# Editing a minibinder against a Monoglobus pectinilyticus DUF3783 protein

The surface covered by this 63-residue helical minibinder spans two helices and a strand of its target, the DUF3783 domain-containing protein from Monoglobus pectinilyticus. It mixes hydrophobic leucine, alanine and methionine side chains with lysines and acidic residues. All structures and outcomes here are predicted rather than measured, and real binding may differ.

Target sequence: MKPIILLYNVKEEKYNRMKPVLGLMGIKVKLVDNGSLGDKVEYIAWPEEYANEKEPAVLYSNDIDFEFMLLCGLSKSDLDKVLNFMKKNKISISAKAMLTDTNRRWSFIKLIHEIDAERKAISGKNI

Starting binder: MIEEIFRMLLKYQDDAFVILQYFLPSEGASEEEVRELMRKARKDPELAEVYKILKRFYERRFR

Predicted complex (target, then binder):
């Protein structure tokens, strides 16, 4: 699978800055719109390989108030390069996660909500 | 690999979650592997925040 980064609710100027640089590293960058929120994440990432996983378009309410970035199929070297590029260029996206064997079959909206909950638990926001 | 995890967690302090997802995936990292990371991070005062993150990760995953 070719490495790809899925961006949701990310300002277009960040996308425009990331796409050409990450493309030179062999990493595709894709903006995900609200019509895709109900699709399985692996289909969004690799639609040709998972064409039979296409779900009907479903409009979800947009209750996401943060930028989200999902890293799919990246090597460790790719991860390091991407994080370094973003740090060096002051491109901040607070919610970053990795596609896993478990979460790749979830709908994108489910994945975003689960990652937000998990991310906050690890950051020390215990009751 | 331990040194790489610590280097990345120190270098990219705001990205701890995605780093841990990569190195310690739910399908692959054993409880003992995470305990070893915690023991090593506990020994180094510069890794105090890394230790706290690893402890919360451990408790969430193996509790």
């Amino acid at each position: 699978m070719k490495p790809i980064i899925l961006l949701y609710n990310v300002k277009e100027e960040k996308y425009n800055r990331m796409k050409p640089v990450l493309g030179l590293m062999g990493i595709k960058v894709k903006l995900v719109d609200n019509g895709s929120l109900g699709d399985k994440v692996e289909y969004i990432a690799w639609p040709e390989e998972y064409a039979n996983e296409k779900e009907p378009a479903v409009l979800y309410s947009n209750d996401i108030d943060f930028e989200f970035m999902l890293l799919c199929g990246l090597s460790k070297s790719d991860l390091d390069k991407v994080l370094n590029f973003m740090k060096k260029n002051k491109i901040s996206i607070s919610a970053k996660a990795m596609l896993t064997d478990t979460n790749r079959r979830w709908s994108f909206i489910k994945l975003i909500h689960e990652i937000d909950a998990e991310r906050k638990a690890i950051s020390g926001k215990n009751i | 690999m331990i040194e790489e995890i610590f280097r990345m967690l120190l270098k990219y302090q705001d990205d701890a979650f995605v780093i841990l997802q990569y190195f310690l995936p739910s399908e692959g990292a054993s409880e003992e592997e995470v305990r070893e990371l915690m023991r090593k991070a506990r020994k180094d005062p510069e890794l105090a925040e890394v230790y706290k993150i690893l402890k919360r990760f451990y408790e969430r995953r193996f509790r």

Each trial edits the binder and is compared with the baseline, the best design so far.

## 1. Arg56Tyr + Arg60Lys

In the binder's fourth helix, Arg56 lies against target Ile122 and Gly124, while Arg60 forms a salt bridge with target Glu118. Predicted affinity rises, and both edits enter the baseline. Lys60 keeps the bridge, and Tyr56 rests against Ile122 and Glu118, hydrogen bonding to the latter. A ring may cover this patch better, though the credit cannot be divided between the edits.

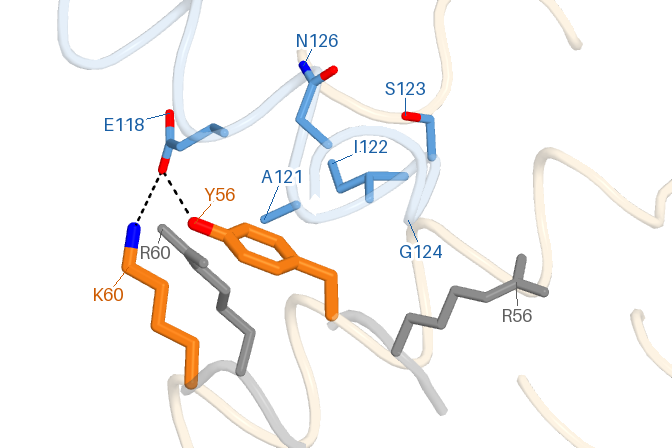
Arg56Tyr + Arg60Lys near target Glu118 and Ile122, with old side chains gray, new ones orange and target residues blue. Dashes in these pictures mark polar contacts in a single prediction; the description keeps to bonds found in a majority of the models.

## 2. Lys11Glu

Lys11, in the binder's first helix, now pairs with target Asp80. Reversing its charge leaves the score about level, so the baseline stands. Glu11 forms a salt bridge and a backbone hydrogen bond with target Lys87, while binder Arg7 takes over Asp80. One charge pair seems to substitute for another.

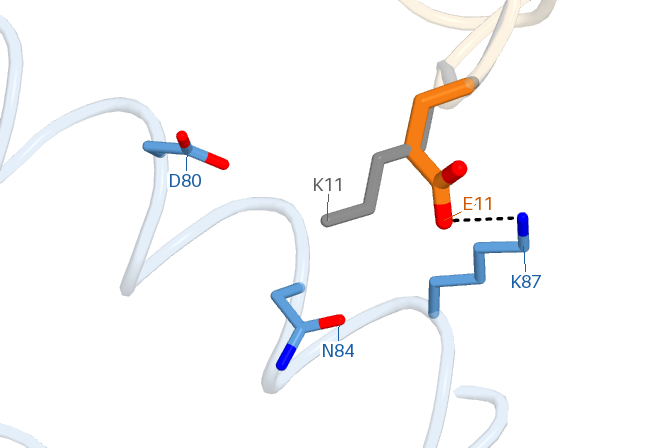
Lys11Glu beside target Asp80, Asn84 and Lys87.

## 3. Met8His

Binder Met8 leans from the first helix onto target Asp80. Histidine scores on a par with it and is not adopted. His8 only grazes Asp80 and binder Glu4 loses target Lys76, but new contacts from the second helix to target Leu74 and Leu79 may compensate.

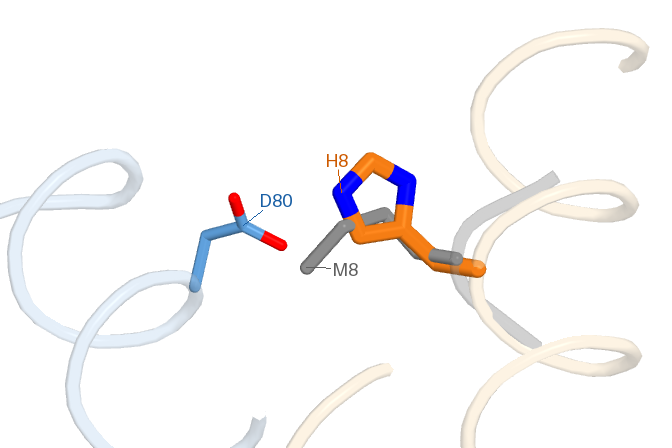
Met8His next to target Asp80.

## 4. Ile2Val + Lys11Glu

Binder Ile2, early in the first helix, has no lasting contact with the target, whereas Lys11 bridges to target Asp80. Predicted affinity is essentially unchanged, and neither edit is kept. Val2 also stays off the interface, and Glu11 makes a backbone hydrogen bond to target Lys87. Both positions appear tolerant.

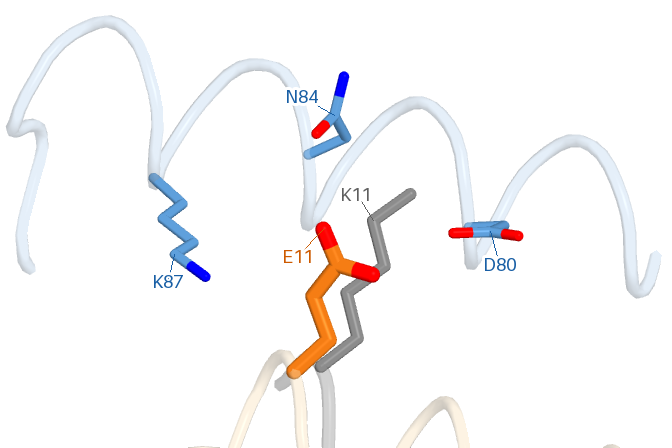
Lys11Glu with target Asp80, Asn84 and Lys87.

## 5. Lys11Arg

Arginine preserves the positive charge that binder Lys11 offers target Asp80. The design scores about level with the baseline, which stays. Arg11 hydrogen bonds to target Asn84 and has a backbone bond to Lys87. Since either charge serves, the bridge from this position is probably dispensable.

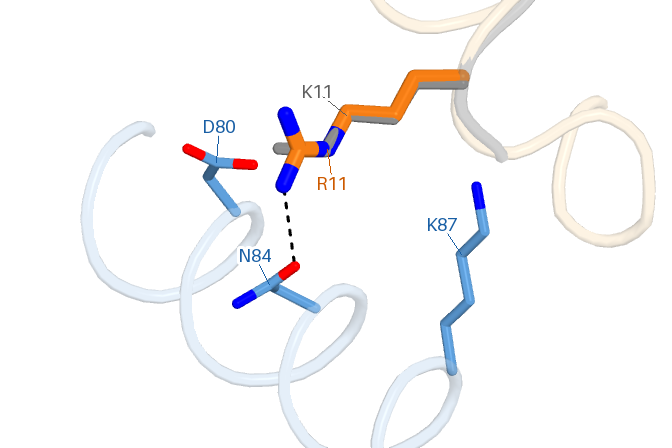
Lys11Arg among target Asp80, Asn84 and Lys87.

## 6. Tyr56Phe

Binder Tyr56 touches target Ile122 and Glu118, and this edit removes the hydroxyl that bonds to Glu118. The score hardly moves, and tyrosine remains. Phe56 still lies against both residues, suggesting that the ring matters more than the hydrogen bond.

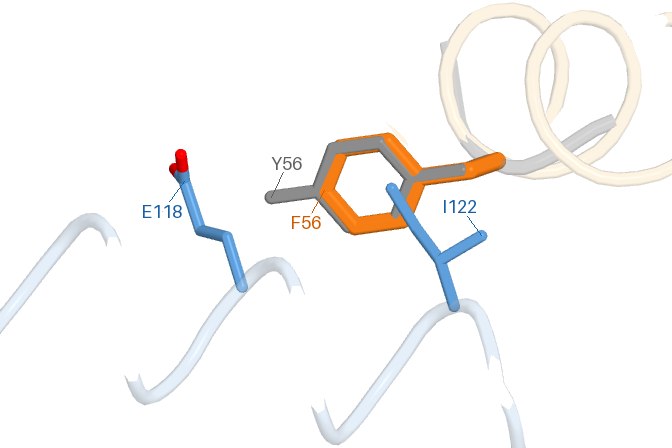
Tyr56Phe against target Glu118 and Ile122.

## 7. Asp15Ser

In the loop after the binder's first helix, Asp15 contacts target Leu83 and forms a salt bridge with Lys96. Serine is superior by the score and joins the baseline. Ser15 keeps the Leu83 contact and hydrogen bonds to Lys96, while binder Asp14 gains a salt bridge and a backbone bond to that lysine. The smaller residue may let the loop settle around Lys96, outweighing contacts lost at target Lys76.

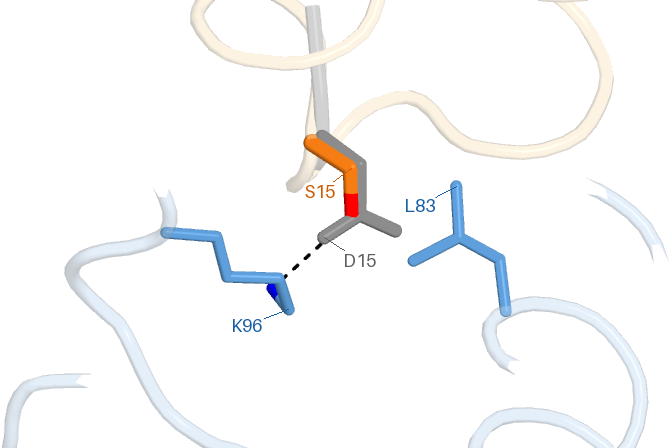
Asp15Ser near target Leu83 and Lys96.

## 8. Pro25Glu

Pro25 sits in the binder's second helix without consistently reaching the target. With glutamate, predicted affinity rises, and the edit is carried forward. Glu25 lies against target Met98 and Thr100. The gain could come from this added contact or from removing proline, which lacks the amide hydrogen that helices use for bonding.

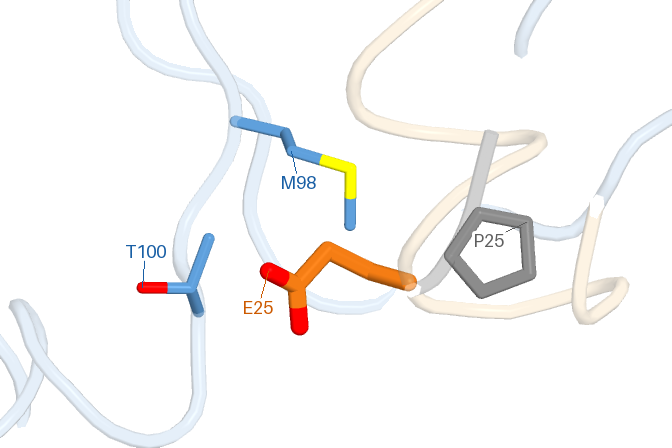
Pro25Glu beside target Met98 and Thr100.

## 9. Asp14Glu + Tyr22Met

Binder Asp14 holds target Lys96 and touches Asn126. Tyr22, in the binder's second helix, nestles among target Ser75, Lys76, Leu79 and Met98 and bonds to the Lys76 backbone. The pair scores below the baseline and is dropped. Glu14 loses the bonds to Lys96, while Met22 gives up Ser75 and the backbone bond. Either loss could be responsible.

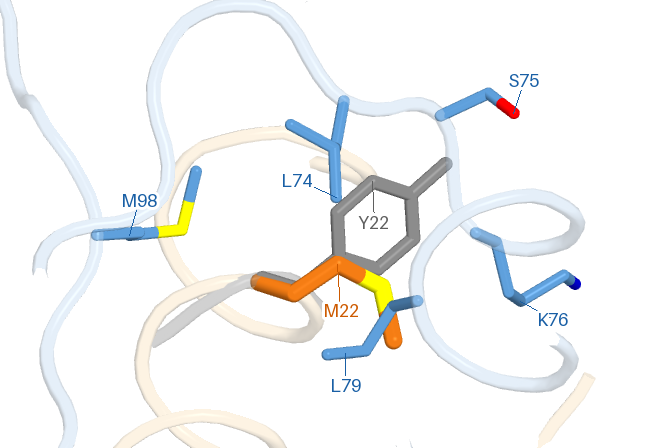
Tyr22Met among target Ser75, Lys76, Leu79 and Met98.

## 10. Tyr12Asp + Lys60Glu

The binder's loop residue Tyr12 hydrogen bonds to target Asp80 and covers Leu83, Asn84 and Lys87, while binder Lys60 pairs with target Glu118. Predicted affinity falls sharply, so the baseline holds. Asp12 scarcely reaches the target helix, and Glu60 puts a negative charge beside Glu118. Lost packing and repulsion are both plausible causes.

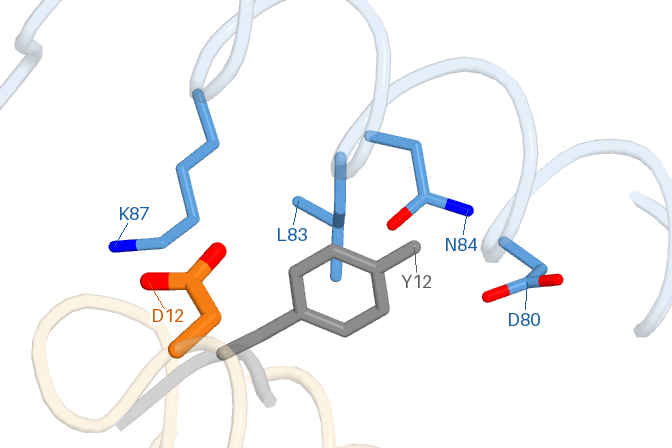
Tyr12Asp with target Asp80, Leu83, Asn84 and Lys87.

## 11. Lys11Asp + Val18Gly

Binder Lys11 now makes a backbone hydrogen bond to target Lys87, and Val18, in the second helix, sits on the target strand at Lys96, Ala97 and Met98. The variant is far inferior by the score and is discarded. Asp11 retains the backbone bond, but Gly18 almost loses the strand. Glycine, which removes packing and destabilizes helices, is the likelier cause, although it is not tested alone.

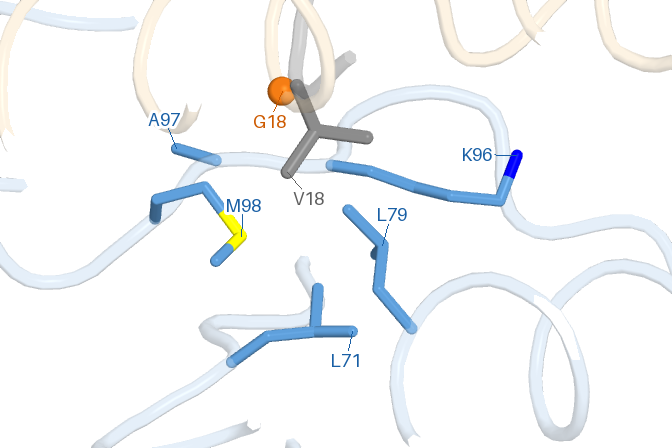
Val18Gly over target Lys96, Ala97 and Met98.

## 12. Glu27Trp

Glu27, in the binder's second helix, only brushes target Lys76. Tryptophan scores below it and is not kept. Trp27 rests against Lys76, while binder Phe23 loses its contact there. The ring may be a poor trade for a negative charge near that lysine.

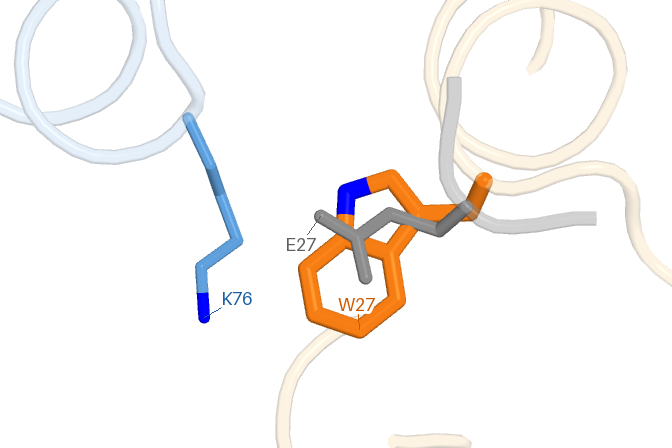
Glu27Trp next to target Lys76.

## 13. Val18Ala

This edit trims two methyl groups from binder Val18, which spans target Lys96, Ala97 and Met98. Predicted affinity falls, and valine stays. Ala18 reaches the first two but misses Met98. Because alanine suits helices well, lost hydrophobic bulk is the likely reason.

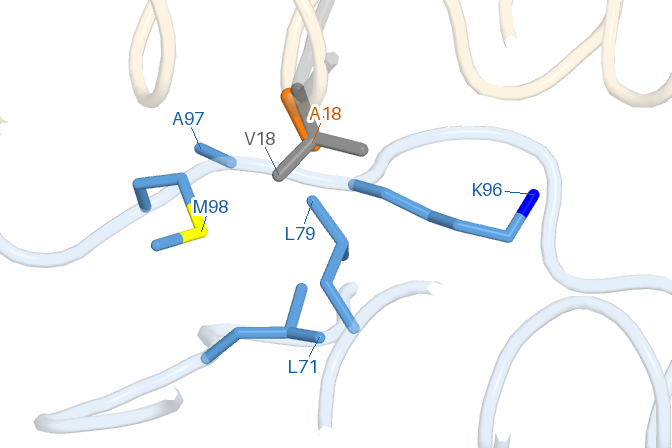
Val18Ala over target Lys96, Ala97 and Met98.

## 14. Tyr22Asp + Glu49Met

Binder Tyr22 contacts target Ser75, Lys76, Leu79 and Met98, while Glu49 in the fourth helix skims target Gly124 and Lys125. The result scores far below the baseline and is set aside. Met49 meets Lys125 and Asp22 keeps Leu79 and Met98, but binder positions 4, 22 and 23 all let go of Lys76. A short, charged side chain probably fares badly on this hydrophobic patch, though Met49 may contribute.

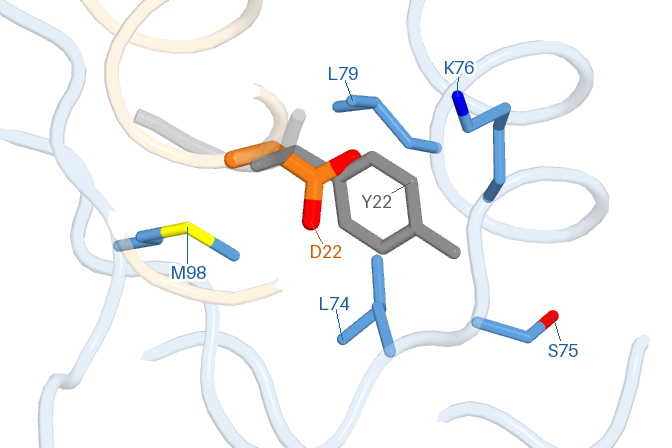
Tyr22Asp among target Ser75, Lys76, Leu79 and Met98.

## 15. Met8Ile

In the current baseline, binder Met8 touches both target Leu79 and Asp80. Predicted affinity falls steeply with isoleucine, so methionine remains. Ile8 has no lasting target contact, and binder Glu4 and Phe23 lose packing against target Lys76. Histidine was tolerated with little contact in an earlier baseline, so lost contact is an incomplete explanation. Isoleucine's branching near the backbone may fit poorly here.

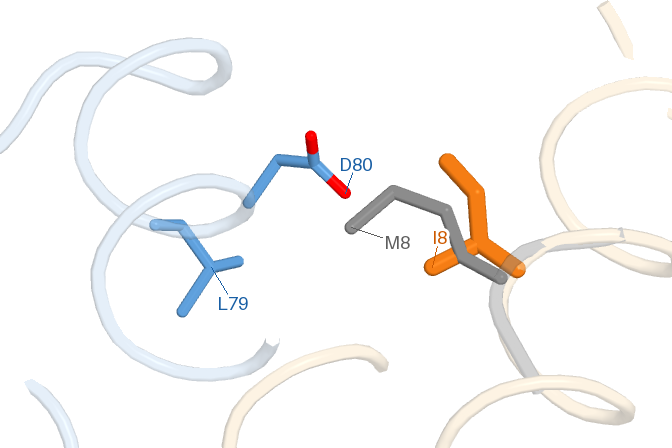
Met8Ile beside target Leu79 and Asp80.

## 16. Glu27Gln

Glutamine keeps the size of binder Glu27, at the fringe of target Lys76, but removes its charge. It is inferior by the score and is not adopted. Gln27 makes no persistent contact, and the other contacts are unchanged. Together with the tryptophan result, this suggests a longer-range attraction between the acid and the lysine.

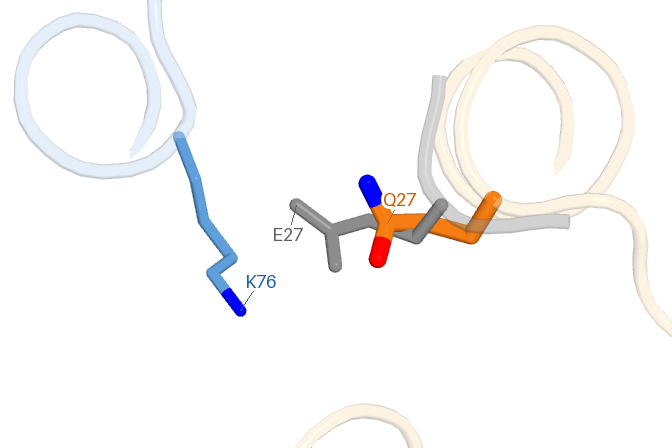
Glu27Gln near target Lys76.

## 17. Ser15Gln + Tyr22Gln

Binder Ser15 touches target Leu83 and bonds to Lys96, while binder Tyr22 bonds to the target's Lys76 backbone and covers the patch around Leu79. This design scores below the baseline, which is retained. Gln15 keeps serine's contacts, but binder Asp14 loses its backbone bond to Lys96. Gln22, like methionine, loses Ser75 and the bond to Lys76. Either site may account for the decline.

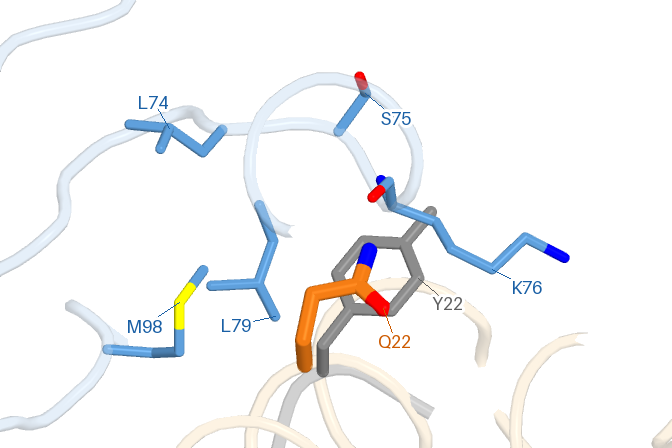
Tyr22Gln among target Ser75, Lys76, Leu79 and Met98.

## 18. Glu4Phe + Ile19Val

Glu4, in the binder's first helix, forms a salt bridge with target Lys76, and Ile19, in its second, touches target Leu83. Predicted affinity falls, and neither edit is kept. Phe4 lies against Lys76 without the charge pairing, and the shorter Val19 hardly reaches Leu83. Both losses may matter.

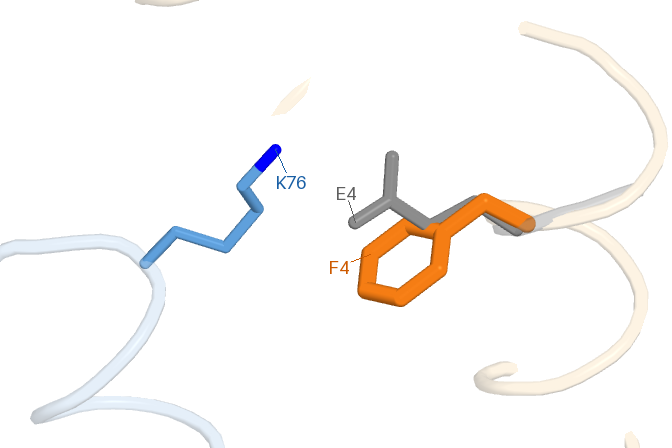
Glu4Phe beside target Lys76.

## What the predictions favor

The best design carries Asp15Ser + Pro25Glu + Arg56Tyr + Arg60Lys. It scores far above the start, and its interface is modelled with confidence.

Final binder: MIEEIFRMLLKYQDSAFVILQYFLESEGASEEEVRELMRKARKDPELAEVYKILKYFYEKRFR

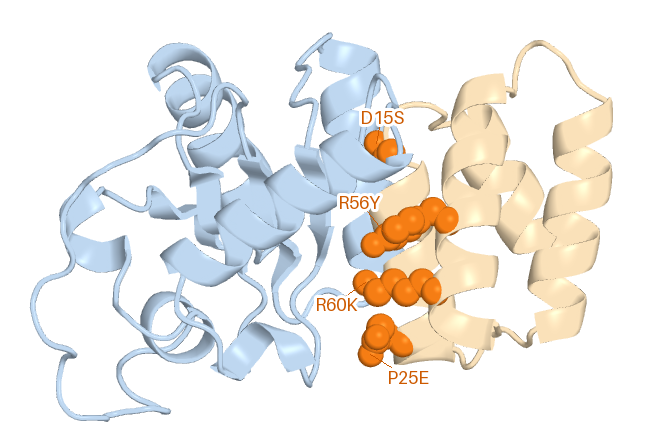
The final complex, with the target pale blue, the binder pale orange and side chains that differ from the start as orange spheres.

The predictions favor a hydrophobic center with hydrogen bonds around it. Binder position 18 needs valine's bulk against the target strand. Tyrosines at binder positions 12 and 22 appear to anchor the patches around target Leu83 and Leu79, though that evidence comes from paired edits.

Around this center, the favored binder has a small, polar Ser15 beside Asp14 at target Lys96, glutamate in place of proline at 25, and an acid at 27, and perhaps 4, near target Lys76. An aromatic ring at 56 and a positive charge at 60 appear to suit target Ile122 and Glu118, while binder position 11 accepts either charge.

The edits to avoid are those that shrink binder Val18, put isoleucine at 8 or neutralize Glu27, and probably those that replace Tyr12 or Tyr22 or place an acid opposite target Glu118.